Target, a Moraxella HicB family antitoxin: MMTYKGYVGEFELDNDDEMFYGKLIGINQLVTFEADNAHDLKQAFYDSVDDYLAFCDEQGIEPDKPFKGSFNVRIDSELHRRAYMASRDSSLNAFVGQAISEKLGRMSVSV

Starting minibinder, 86 residues: SLPEKGLNKILAAIRKYAKKEGISKEILDKAVTQIRRQFYAKSEDEGLEILEEPFGKEVEKGEEALDKNPEKLKEAVKKIIKEAAQ

Co-folded model of the target and the binder:
Amino acid sequence: MMTYKGYVGEFELDNDDEMFYGKLIGINQLVTFEADNAHDLKQAFYDSVDDYLAFCDEQGIEPDKPFKGSFNVRIDSELHRRAYMASRDSSLNAFVGQAISEKLGRMSVSV
Amino acid sequence: SLPEKGLNKILAAIRKYAKKEGISKEILDKAVTQIRRQFYAKSEDEGLEILEEPFGKEVEKGEEALDKNPEKLKEAVKKIIKEAAQ
């Protein structure tokens, strides 16, 4: 992963195309970059962030910031109901946060 | 079923065409930037299906041709580069 101006980029090498394909992660918009070598890949990432910010400024749009803790999910309706009812007297946000933390903890232990 | 890599693959095809045909880096970068910017205000989940003209139709044609019709892909890429040069 690469970081620049608070944004995070991830990438893959596609062996068939001999290209690095990348995107910004943790935001809702699709911002991509690509390059055919590692030196240009880093610059392509920097340029994509700068162009995204320039576009947002030109359009009067607040740039989305990555991993701000707010995101949309779509889950089974029965799971949604059960989670809502289980956290009704406290916080659904806290319930979901704890569930994510517990899942991540189990993944670390079982690896 | 829209591949998340559809945009990346179209942009890679444009770069390969430009390299083969000797298109200037300036024109190539302009085409790539203009296409990328059409997604900056859209959710990643919206895919490629609605892009603003003049590029939208040609990018969709190019994506449909990626694995199926090399001549349609080349035609779409050529039109995209011609538009960016203007």

The site comprised target strands bearing Y21, K23, V31, T32 and E34, the adjoining loop residue L30, and a helix bearing D51, Y52, F55 and E58. Binder helix 1 lay along the strands, while helix 2 reached both the strands and the target helix. All structures and outcomes here were computed, not measured, and real binding may differ. Each variant was made from and compared with the reference, the best design up to that point. All swaps were in the binder.

## Variant 1

A12L/R15H/A41S gave a predicted loss against the starting design. In helix 1, A12 had rested against target M19 and R15 had formed a salt bridge with target E34; loop residue A41 was peripheral. The variant could not be placed reliably on the target, so loss of the arginine's charge is only one possible cause.

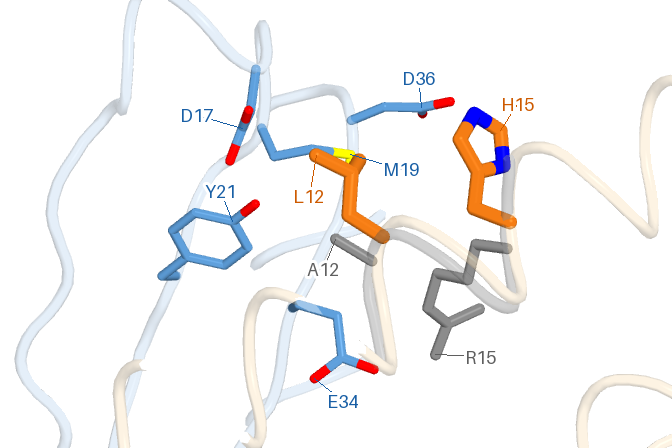
R15H and A12L laid onto the earlier pose near target M19 and E34, with old side chains gray, new ones orange and target residues blue. Throughout, dashed lines are the polar contacts of just the one model drawn; the text goes by what most predictions agree on, which may be fewer bonds.

## Variant 2

N8F/R15F was predicted to be tolerated but was not kept. F8 retained the contacts with target Y21 and T32 and added a backbone hydrogen bond to the former. F15 gave up the salt bridge but lay against target M19, E34 and D36, so added packing may have offset the lost charge pair.

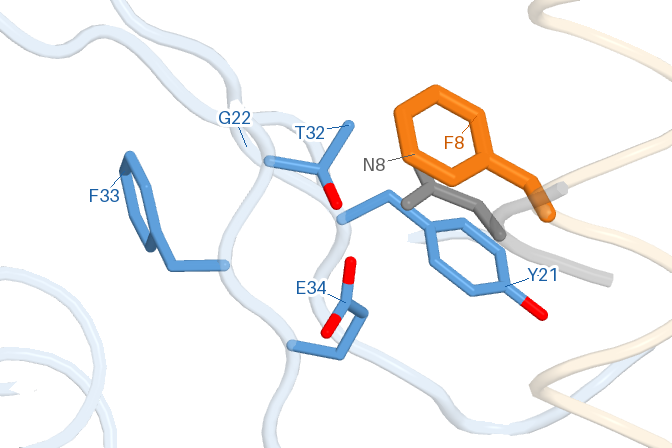
N8F beside target Y21 and T32.

## Variant 3

K16R/F39Y left computed binding unchanged. Position 16 went from grazing target D17 to grazing target M19, while position 39, in helix 2, lost its hold on target L30. The binder shifted without evident benefit, and the reference stood.

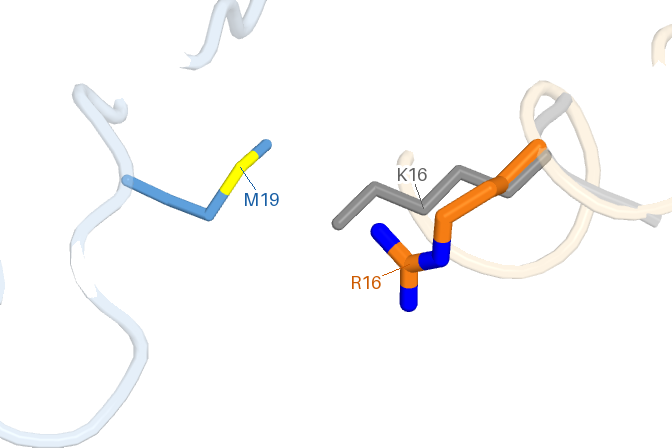
K16R near target M19, with the old binder laid onto the new pose.

## Variant 4

N8H/A12E brought neither a predicted gain nor a loss. H8 stayed against target Y21 but left target T32, and E12 placed a negative charge near target D17. Any repulsion was apparently small or compensated.

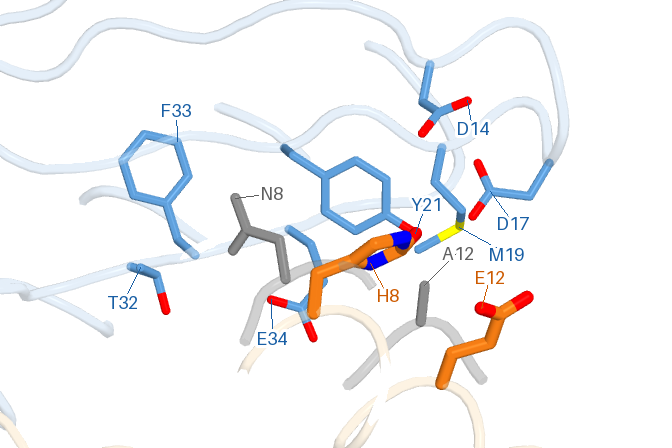
N8H and A12E with target D17, Y21 and T32.

## Variant 5

The helix 2 swap R37H was predicted to be neutral. Histidine lost the salt bridges to target D51 and E58 but still leaned on target F55, suggesting that those charge pairs contributed little net binding in the model.

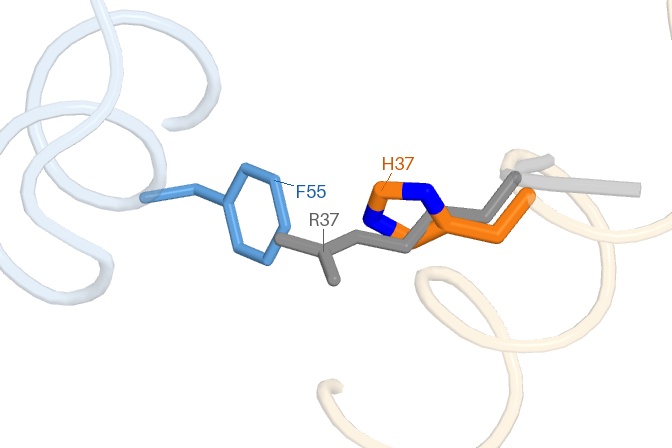
R37H beside target F55, with the old binder laid onto the new pose.

## Variant 6

With E4W/R36K, computed binding went up, and this variant became the reference. E4 had formed a salt bridge with target K23, whereas the broad tryptophan ring covered target Y21, G22, K23 and L30. K36 preserved arginine's hydrogen bond to the target T32 backbone and its salt bridge with target E34. The new packing is a plausible cause, although neither swap was tested alone.

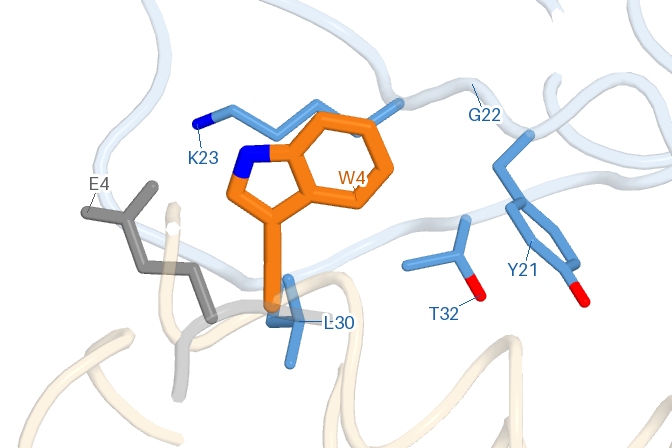
E4W among target Y21, G22, K23 and L30.

## Variant 7

K36Q was predicted to bind about as well as the reference, which retained lysine. Glutamine kept the hydrogen bond to the target T32 backbone without the salt bridge to target E34, and binder K16 gained contact with target M19. A charge at position 36 thus seemed dispensable in this background.

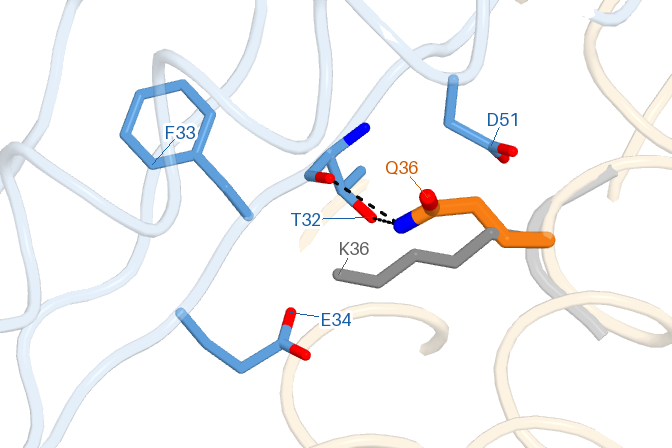
K36Q with target T32 and E34.

## Variant 8

Computed binding held steady with V32I. Both side chains at this helix 2 position only brushed target E34, so the extra carbon probably had little to engage.

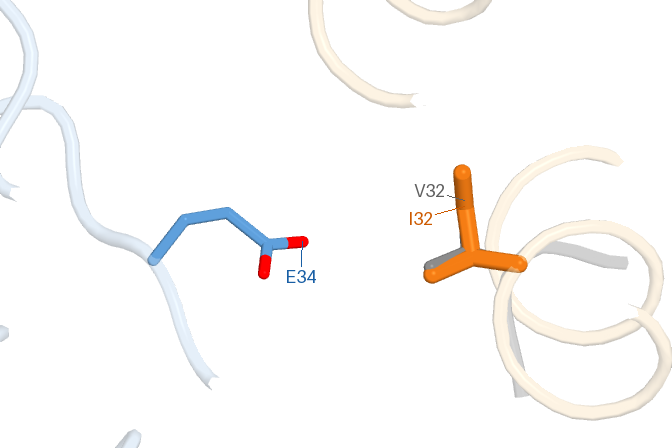
V32I near target E34.

## Variant 9

P3V produced a large predicted gain and was carried forward. Proline had made no lasting target contact, and valine only skimmed target L30. Binder W4 also reached target E12, while binder K9 lost its salt bridges to target D14 and D17. These contacts hardly explain so large an effect; replacing the rigid proline may have let the start of helix 1 settle more favorably.

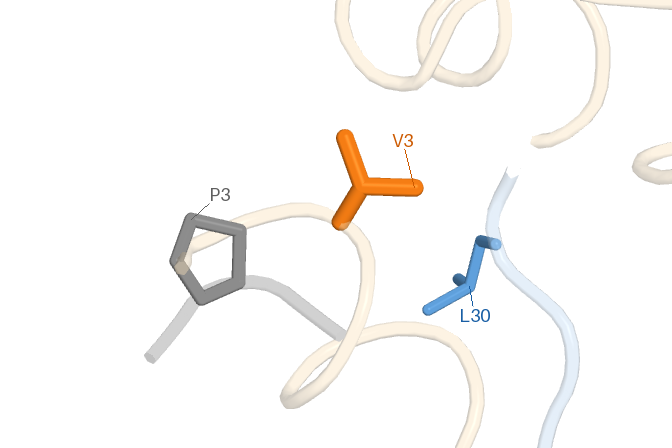
P3V beside target L30.

## Variant 10

A12H was predicted to be tolerated, without displacing the reference. Alanine had lain at the fringe of target D17 and Y21. The larger histidine made fuller contact with target D17, to no apparent advantage.

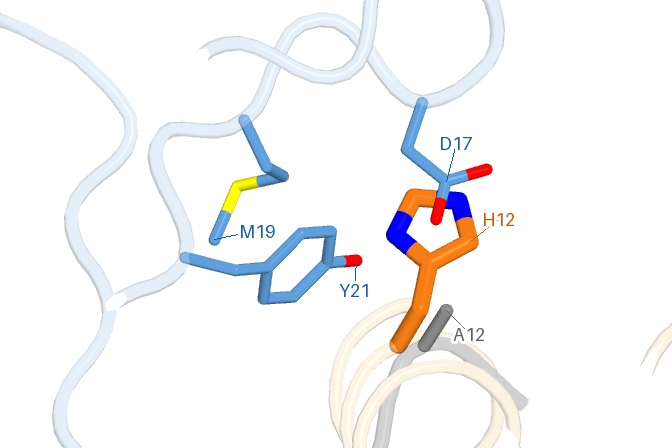
A12H near target D17, M19 and Y21.

## Variant 11

N8H/R15M/Y40Q was a much poorer predicted binder. In helix 2, Y40 had nestled among target V31, D51, Y52 and F55 and hydrogen-bonded to that aspartate; glutamine retained only target F55. M15 exchanged the salt bridge with target E34 for contact with target M19, and H8 gained a hydrogen bond to target D14. Losing the aromatic ring may have been costly, but the swaps were not separated, and binder K5 and R37 also lost salt bridges.

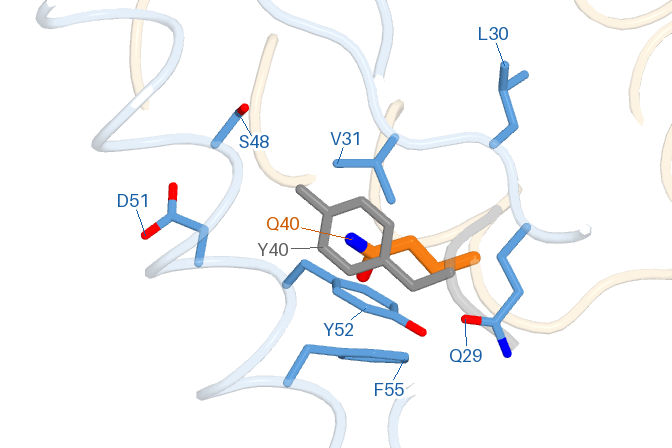
Y40Q among target V31, D51, Y52 and F55.

## Variant 12

Computed binding went down sharply with K36A. Alanine lost the salt bridge to target E34 and made no stable contact, while binder R15 lost its packing against that same glutamate. New hydrogen bonds from binder N8 to target G22 and T32 did not compensate. Since arginine and glutamine had served earlier, position 36 probably needed polar reach more than charge itself.

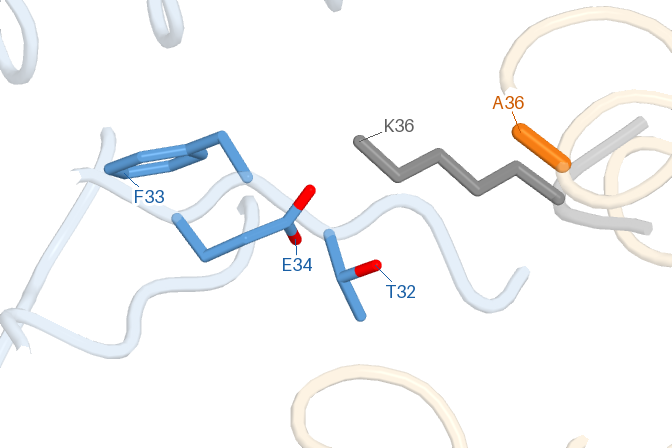
K36A with target T32, F33 and E34.

## Variant 13

I10L/A12N/E60K was predicted to be advantageous, and all three swaps entered the reference. Positions 10, in helix 1, and 60, in helix 4, had no persistent target contact before or after. N12, like alanine, only grazed target D17 and Y21, and binder K5 lost its salt bridge to target E12. The contacts do not explain the gain.

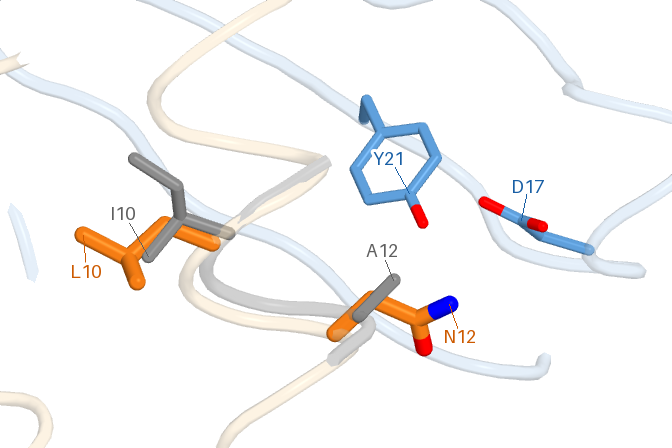
A12N and I10L with target D17 and Y21.

## Variant 14

R15H/Y40R/K42N was predicted to bind far worse. H15 replaced the salt bridge to target E34 with a hydrogen bond, and loop position 42 lost its faint contacts. R40 paired with target D51 and still lay against target V31, Y52 and F55, but a flexible, charged chain may suit that largely hydrophobic patch poorly. Binder L7 and F39 also lost contact with target L30, so the damage may have been distributed.

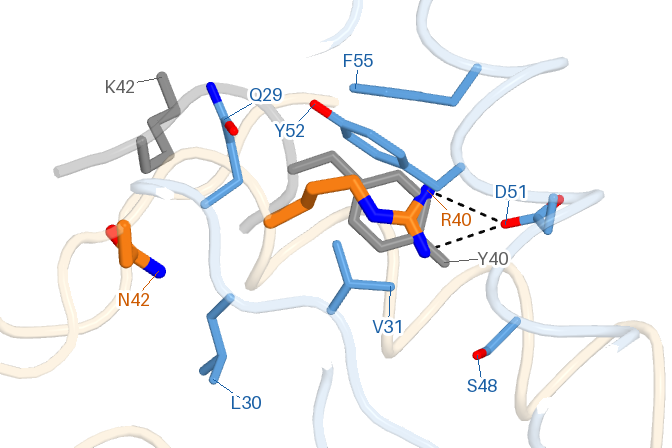
Y40R and K42N with target Q29, V31, D51 and F55.

## Variant 15

A large predicted loss followed W4D/N12I/Y40L. No dependable binding geometry emerged, leaving the new contacts unknown. N12 had been marginal, but W4 had spanned the target strands and Y40 had engaged the target helix. Removing both rings and their hydrogen bonds plausibly weakened both halves of the modelled interface.

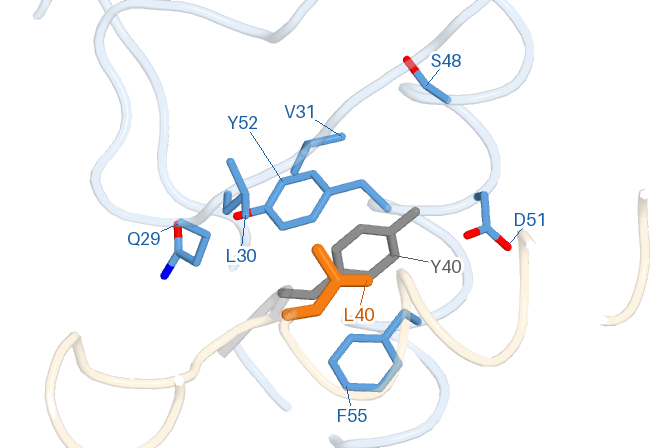
Y40L with target V31, D51, Y52 and F55.

## Variant 16

W4L/T33K made no appreciable difference to computed binding and was not retained. Leucine kept only target L30 and T32 from tryptophan's wide footprint. K33, in helix 2, turned a glancing contact with target D51 into a salt bridge, and binder E44 engaged target K23, N28 and L30. These additions may have balanced the smaller side chain at position 4.

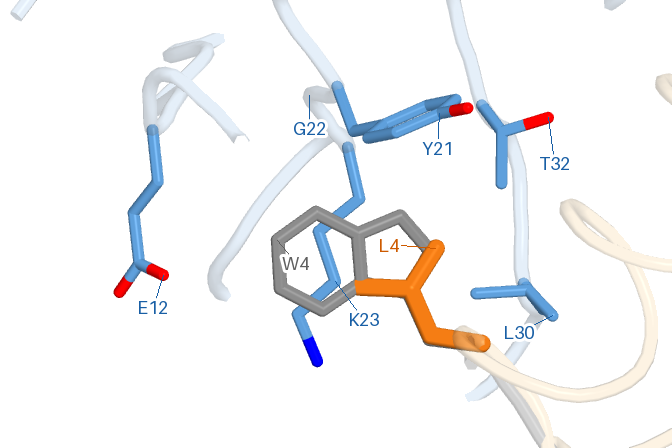
W4L among target Y21, K23, L30 and T32.

## Variant 17

L7M/N8S/R15M was predicted to be severely damaging. In the reference, L7 had rested on target L30 and T32, N8 on target Y21, and R15 had paired with target E34. The variant's placement was uncertain. Altering these helix 1 contacts together may have loosened its fit along the strands, with no single swap identifiable as the cause.

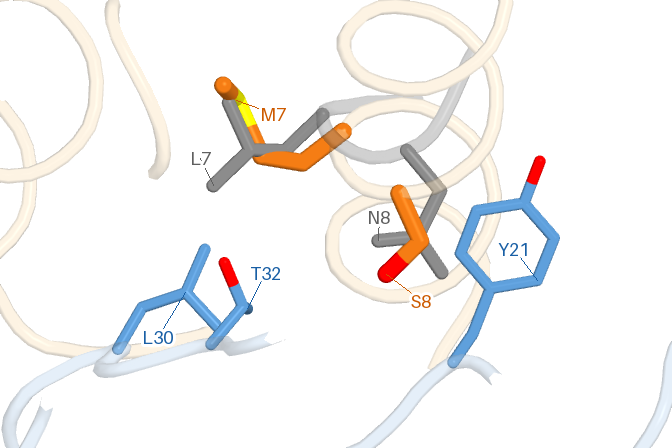
L7M and N8S with target Y21, L30 and T32.

## Variant 18

N8F alone sent computed binding steeply down. Phenylalanine kept contact with target Y21 and added target T32, and binder N12 gained a hydrogen bond to that tyrosine, but binder W4 lost contact with it. N8F had been tolerated alongside R15F before W4 was present, so the two bulky binder rings may have competed for target Y21, although the backgrounds differed elsewhere too.

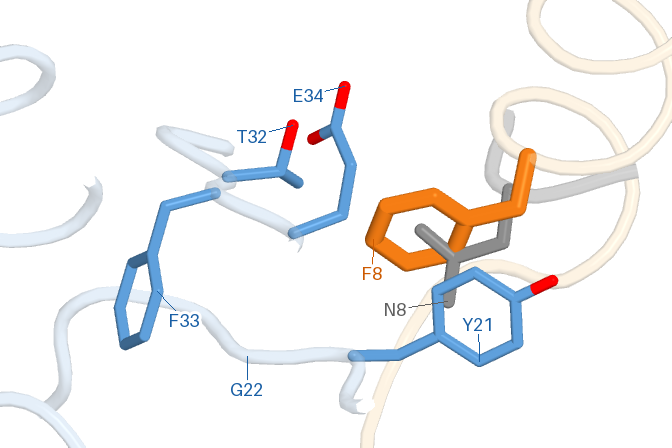
N8F beside target Y21, G22 and T32.

## Final design and target preferences

Variant 13 was the best overall and a far better predicted binder than the start, with a confidently modelled interface. It carried P3V/E4W/I10L/A12N/R36K/E60K.

Final sequence: SLVWKGLNKLLNAIRKYAKKEGISKEILDKAVTQIKRQFYAKSEDEGLEILEEPFGKEVKKGEEALDKNPEKLKEAVKKIIKEAAQ

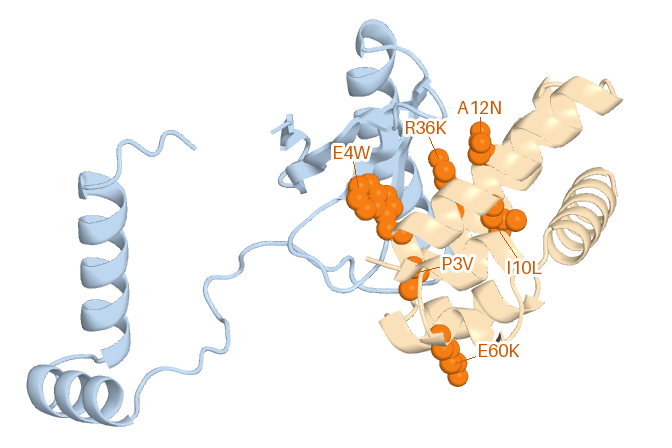
The final complex, with the target pale blue, the binder pale orange and side chains that differ from the start as orange spheres.

The predictions favor a binder that covers target L30 and the neighboring strands with hydrophobic side chains: valine rather than proline at position 3, tryptophan at 4 and leucine at 7, supported by F39. Leucine at 4 was tolerated together with T33K. Against the target helix, they favor tyrosine at 40, which combines aromatic packing with a hydrogen bond to target D51. Near target E34, they favor arginine at 15 and a long polar side chain at 36. Binder positions 12, 16, 32, 37 and 39 accepted at least some change.

The predictions argue against alanine at 36 and against phenylalanine at 8 alongside W4. Replacing Y40 also appears risky, since every variant that did so showed a large predicted loss, though always with other swaps present.